Side-chain swaps in a nanobody against a bacterial Aha1-like domain

The starting design was a 126-residue nanobody (VHH) that could not be placed on its target with any certainty. That target was a bacterial Activator of Hsp90 ATPase homologue 1/2-like C-terminal domain-containing protein. All structures and binding outcomes here were computed, with none measured experimentally.

Target sequence: MTMPITSVTKDPEKLSLTVVADFPVSQERLWAAWEDPRQLERFWGPPFAPATFTHHDFRTGGRAEYFLTGPNGEKWPNSWKFAAVNPIDFFEAEDGDGDDMPTSMTFTFETTATGSRMIHVTRFSSVEAMEKTIPGMEEGFRAAMPQLDALLEA

Starting nanobody: EVQLVESGGGVVQPGGSLRLSCAASGFTISDYAMYWYRQAAGIERELIASIYDAELTDYVDSVKGRFTISRDNSENTMYLQMNSLRAEDTGLYYCAKPPEPFSPWPPGFDSGKRVWGQGTLVTVSS

Numbering runs sequentially along each chain and follows no antibody scheme. Each variant was built on and compared with the best design so far, called the reference.

L56Y/W105K, in CDR2 and CDR3, gave a predicted gain and became the reference. The nanobody now had a defined binding mode, with its Tyr56 grazing target Ala143 and its Lys105 lightly touching target Asn78 and Met137. A flexible, charged lysine may suit this partly polar spot better than a bulky tryptophan, but such faint contacts explained little, and neither swap could be credited alone.

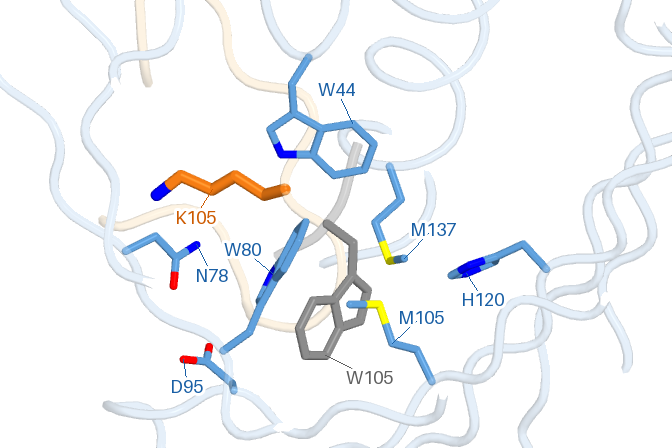
W105K near target Asn78, Asp95 and Met137, with the old side chain gray, the new one orange and target residues blue. Throughout, dashed lines are the polar contacts of just the one model drawn; the text goes by what most predictions agree on, which may be fewer bonds.

G108I, in CDR3, was predicted to bind much more weakly. The glycine had only brushed target Asp95 and Thr133, and with isoleucine there was no reliable placement. Glycine allows backbone angles that a beta-branched residue resists, so the loop may have needed that freedom or lacked the room.

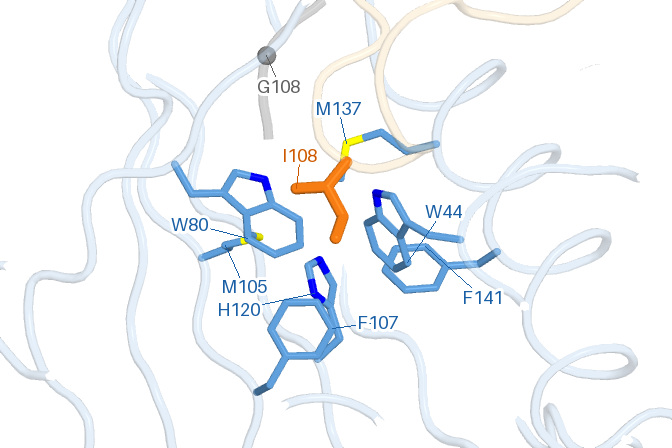
G108I laid onto the earlier design's pose, near target Trp44, Trp80 and Met137.

For Y52F/D58L, both in CDR2, the predicted effect was strongly negative. Binder Tyr52 had rested against target Phe48, and binder Asp58 had formed a salt bridge with target Arg142. The variant had no settled orientation. Losing the charge pair was a plausible cause, though the tyrosine hydroxyl disappeared at the same time.

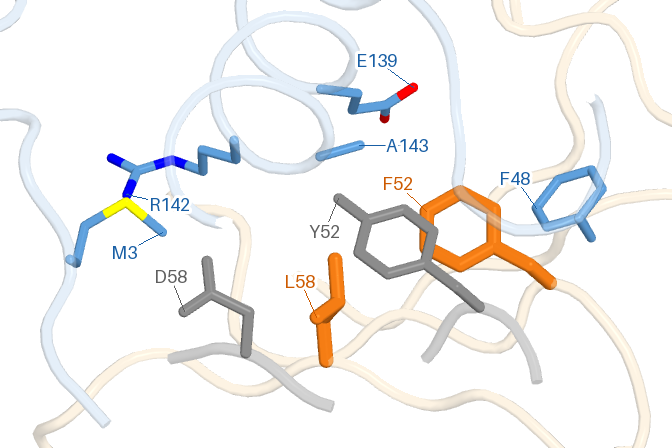
Y52F/D58L with target Phe48, Glu139 and Arg142.

D53L/P106F brought a large predicted loss. Asp53 in CDR2 had made no consistent target contact, whereas Pro106 in CDR3 had sat against target Trp44 and Phe141. The complex could no longer be modelled reliably. Phenylalanine may have been too large for the proline's place, although a contribution from D53L could not be excluded.

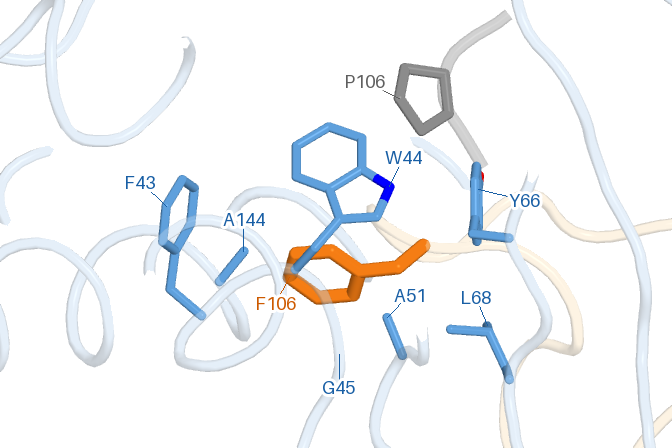
P106F laid onto the earlier design's pose, near target Trp44, Tyr66 and Leu68.

With P107H/R114M in CDR3, predicted binding was far weaker. Binder Pro107 had contacted target Met105, while binder Arg114 had lain against target Pro135 and paired with Glu139. No dependable binding mode remained. Methionine can mimic arginine's greasy stem but not its charge, which could account for part of the result.

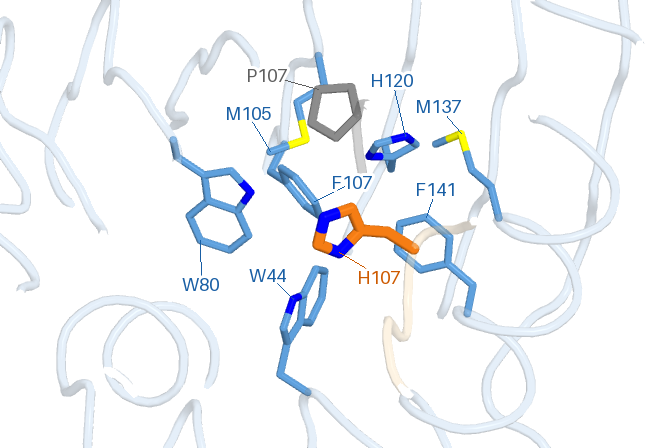
P107H laid onto the earlier design's pose, near target Trp44, Met105 and His120.

D110F, also in CDR3, had a strongly negative predicted effect. The aspartate had only skimmed target Lys132, yet replacing it left the nanobody's position uncertain. An acid may be more comfortable than an aromatic ring near that lysine, but so slight a contact did not explain the size of the loss.

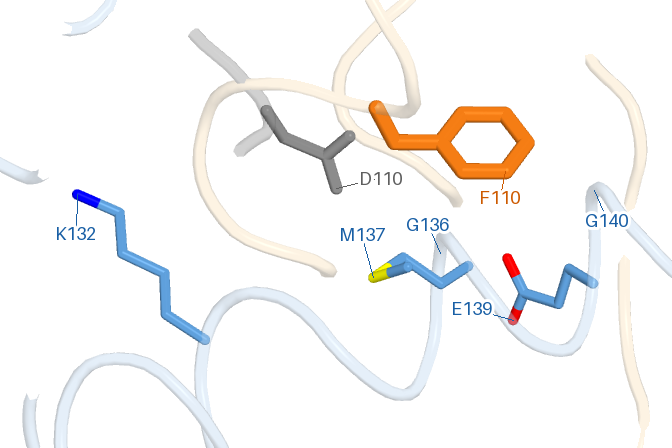
D110F laid onto the earlier design's pose, near target Lys132 and Gly136.

P107N was predicted to bind much more tightly, and it joined L56Y/W105K in the reference. Like the proline before it, Asn107 in CDR3 leaned on target Met105, but it also reached Trp44 and hydrogen-bonded to Asp95. Proline has no hydrogen-bond donor, so a small amide probably made a better match for a site with an acid among hydrophobic side chains.

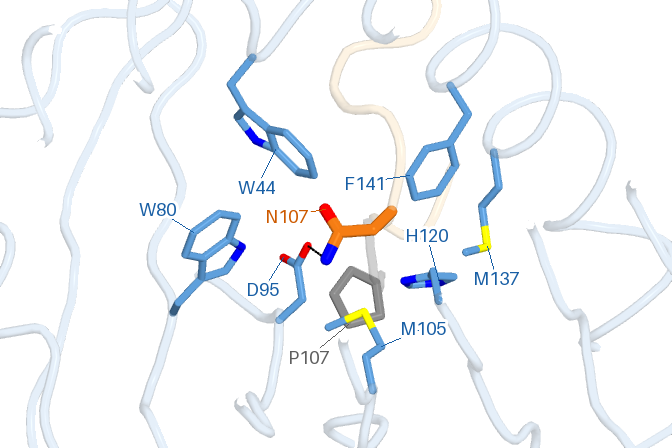
P107N with the old binder laid onto the new pose, near target Trp44, Asp95 and Met105.

Against this new reference, Y52D produced a large predicted loss. The CDR2 tyrosine had been nestled against target Phe48 and Pro71, and the aspartate variant found no convincing fit. A short, charged side chain was presumably a poor substitute for a ring on that nonpolar patch.

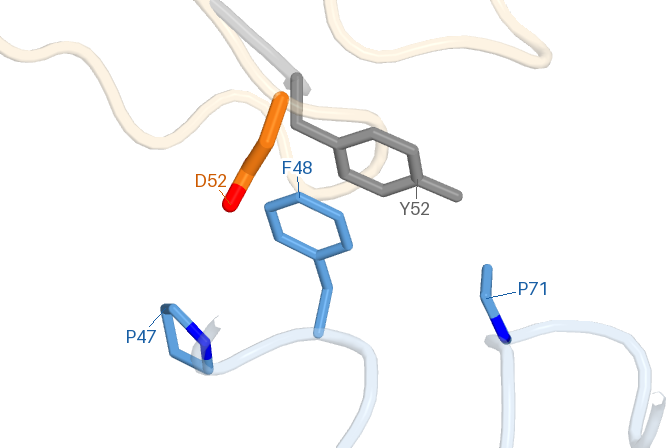
Y52D laid onto the earlier design's pose, beside target Pro47, Phe48 and Pro71.

The CDR3 pair E100G/N107F was predicted to bind far more weakly. Binder Glu100 had lain along target Trp76, which glycine hardly reached. Binder Phe107 still met target Trp44 but gave up the Met105 contact and the Asp95 hydrogen bond. In CDR2, Tyr52 also lost target Pro71, and Tyr56 lost target Phe48. This fitted a preference for a small donor at 107, though the two swaps could not be separated.

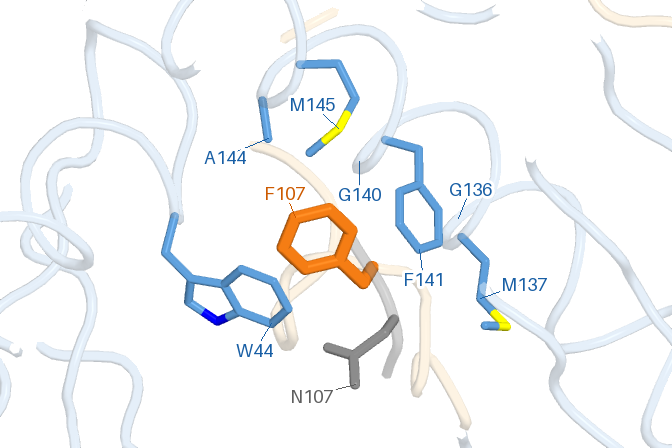
N107F with target Trp44, Met137 and Phe141.

A large predicted loss followed R114G. The CDR3 arginine's contact with target Pro135 and salt bridge to Glu139 gave way to a hydrogen bond between the backbones of binder Gly114 and target Lys132, and the nanobody shifted. Its Pro104 moved onto target Trp44, Gly140 and Phe141, its Pro106 left Trp44 and Gly140, and its Ser103 lost a hydrogen bond to Glu139. The arginine therefore seemed to help hold the loop in register.

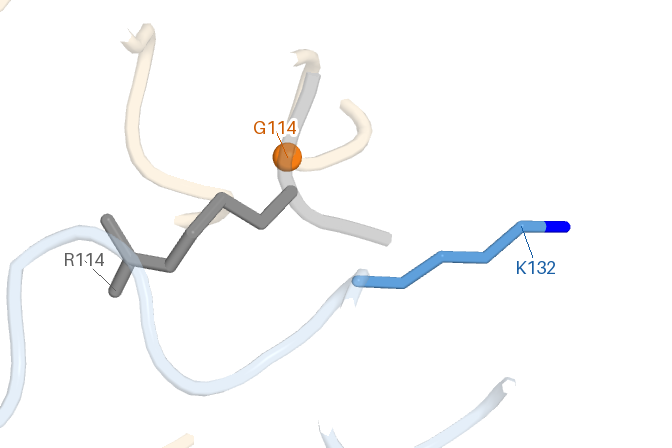
R114G with the old binder laid onto the new pose, beside target Lys132.

D110F, now on the reference carrying Asn107, had a strongly negative predicted effect. Binder Asp110 had made only glancing contact with target Lys132 and Gly136, and the variant could not be positioned reliably. The result thus held in both backgrounds, still without a clear explanation from the contacts.

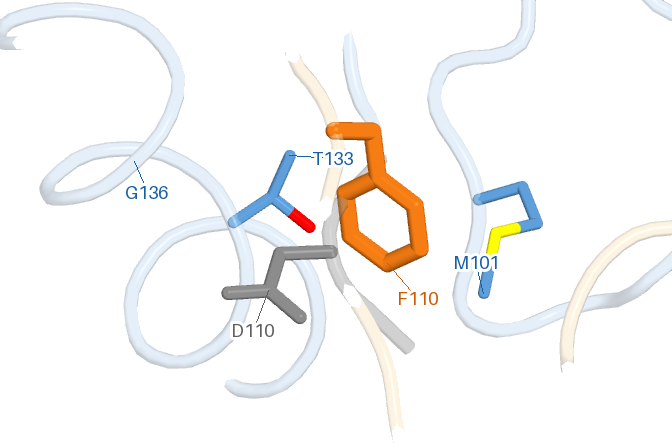
D110F with target Met101, Thr133 and Gly136.

Y52L/F102S was predicted to bind much more weakly. Phe102 in CDR3 had filled a largely hydrophobic patch formed by target Pro46, Phe48, Ala49, Leu68, Gly70 and Trp76, with binder Tyr52 alongside on target Phe48 and Pro71. Without the two rings, no clear binding mode emerged. Serine could hardly cover the same surface, although its effect was not tested alone.

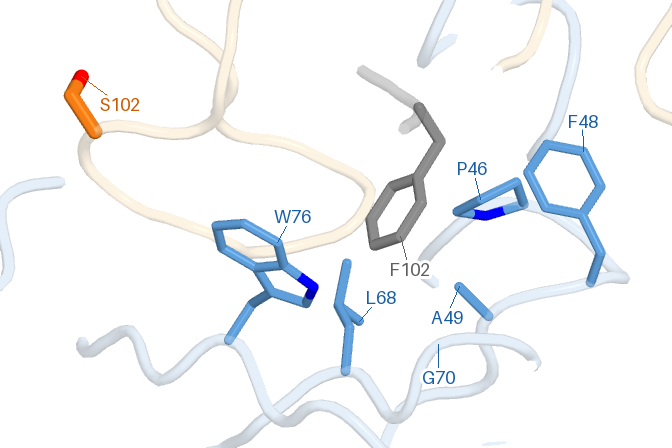
F102S laid onto the earlier design's pose, among target Pro46, Phe48, Leu68 and Trp76.

Y56V led to a large predicted loss. The CDR2 tyrosine had spanned target Pro47, Phe48 and Ala143, whereas valine only grazed Pro47. Binder Tyr52 traded target Pro71 for Ala143, and binder Ser103 lost its hydrogen bond to target Glu139. Valine was probably too short to bridge the target's loop and helix as the ring had.

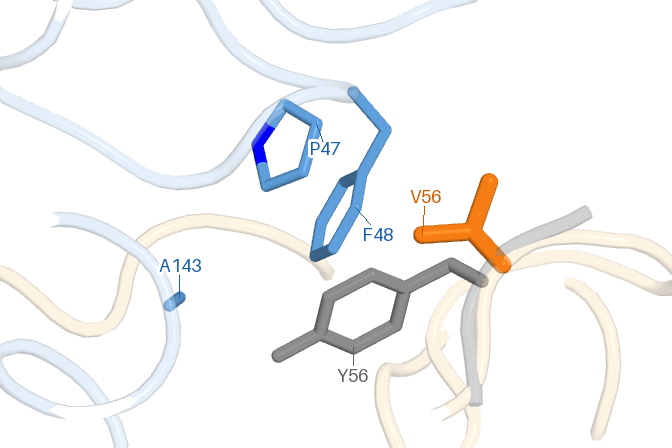
Y56V with target Pro47, Phe48 and Ala143.

For Y56L/P106L, the predicted effect was strongly negative. The swaps removed the Tyr56 ring from target Pro47, Phe48 and Ala143, along with the CDR3 proline that had tucked against target Trp44, Gly140, Phe141 and Ala144. The resulting complex was too uncertain to assign contacts. Since leucine is also nonpolar, shape or rigidity apparently mattered at one or both positions.

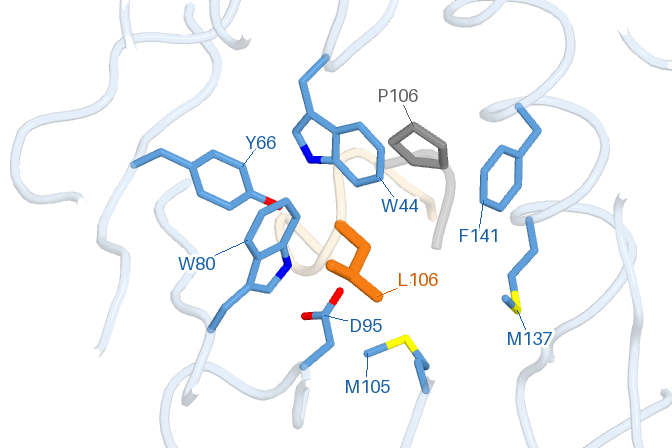
P106L laid onto the earlier design's pose, near target Trp44, Trp80 and Phe141.

Y52F/P104F was predicted to bind more weakly. Binder Phe52 kept the tyrosine's contacts with target Phe48 and Pro71. In CDR3, Pro104 had scarcely touched target Leu68, while Phe104 pressed against target Trp44, Gly45, Pro46, Leu68, Gly140 and Ala144. However, binder Pro106, Asn107 and Phe109 lost their packing against target Gly140, Trp44 and Thr133, respectively. The new ring appeared to gain its contacts at its neighbours' expense.

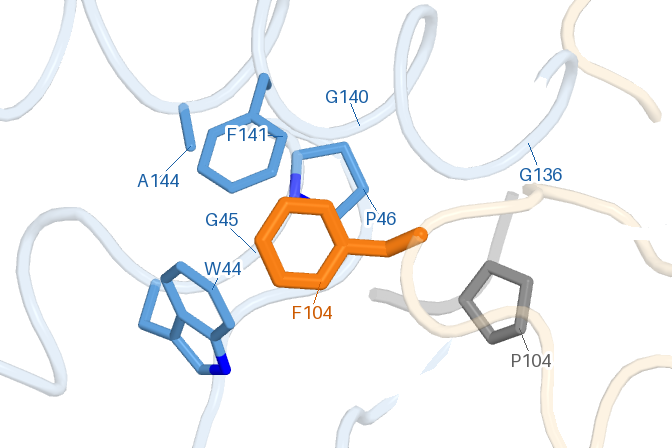
P104F with target Trp44, Pro46, Gly140 and Ala144.

P106G gave a large predicted loss. Where the CDR3 proline had fitted against target Trp44, Gly140, Phe141 and Ala144, glycine left the nanobody without a trustworthy placement. This single swap showed that the proline itself mattered to the prediction, probably by providing both a compact nonpolar surface and a stiff backbone.

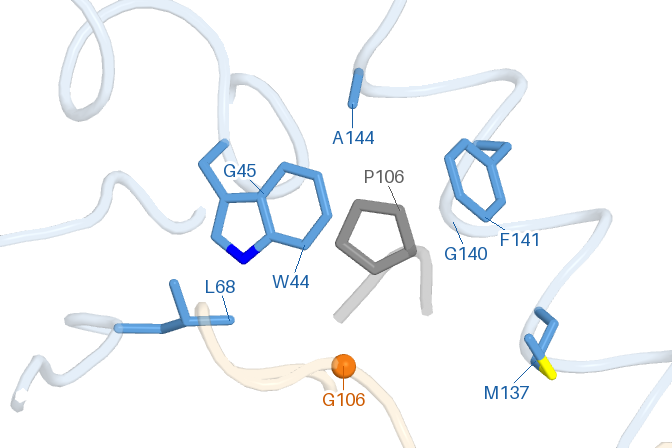
P106G laid onto the earlier design's pose, near target Trp44, Gly140, Phe141 and Ala144.

The best design overall carried L56Y/W105K/P107N. It was predicted to bind far more tightly than the start, with moderate confidence in the modelled interface.

Final nanobody: EVQLVESGGGVVQPGGSLRLSCAASGFTISDYAMYWYRQAAGIERELIASIYDAEYTDYVDSVKGRFTISRDNSENTMYLQMNSLRAEDTGLYYCAKPPEPFSPKPNGFDSGKRVWGQGTLVTVSS

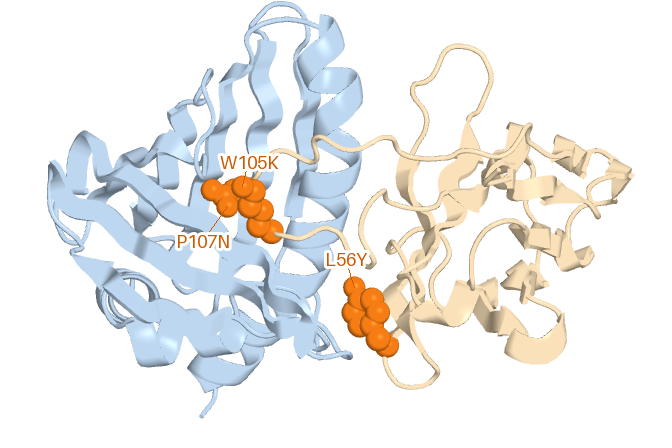
The whole final complex, with the target pale blue, the nanobody pale orange and the L56Y/W105K/P107N side chains as orange spheres.

Against this target, the predictions favored rings on the nonpolar patches. Binder Tyr52, Tyr56 and Phe102 gathered around target Phe48, and the compact Pro106 sat between target Trp44 and the helix bearing Phe141. They also favored polar partners for target Asp95: a small hydrogen-bond donor at binder position 107, accompanied in the final model by a salt bridge from binder Lys105, which also hydrogen-bonded to target Asn78. Along the helix, the preferred design matched charges, pairing binder Arg114 with target Glu139 and binder Asp58 with target Arg142. Framework Tyr37 and Glu44 added polar contacts to target Glu139 and Lys10, respectively, but were never varied.

Single swaps gave the firmest support to binder Tyr52, Tyr56, Pro106, Asn107 and Arg114, while Asp58, Phe102 and Lys105 were changed only in pairs. The predictions argued against shrinking the aromatic anchors, removing the charge pairs, or putting bulky hydrophobic side chains at CDR3 positions 108 and 110. The same probably applied at 104, 106 and 107, even where a larger residue touched more of the target.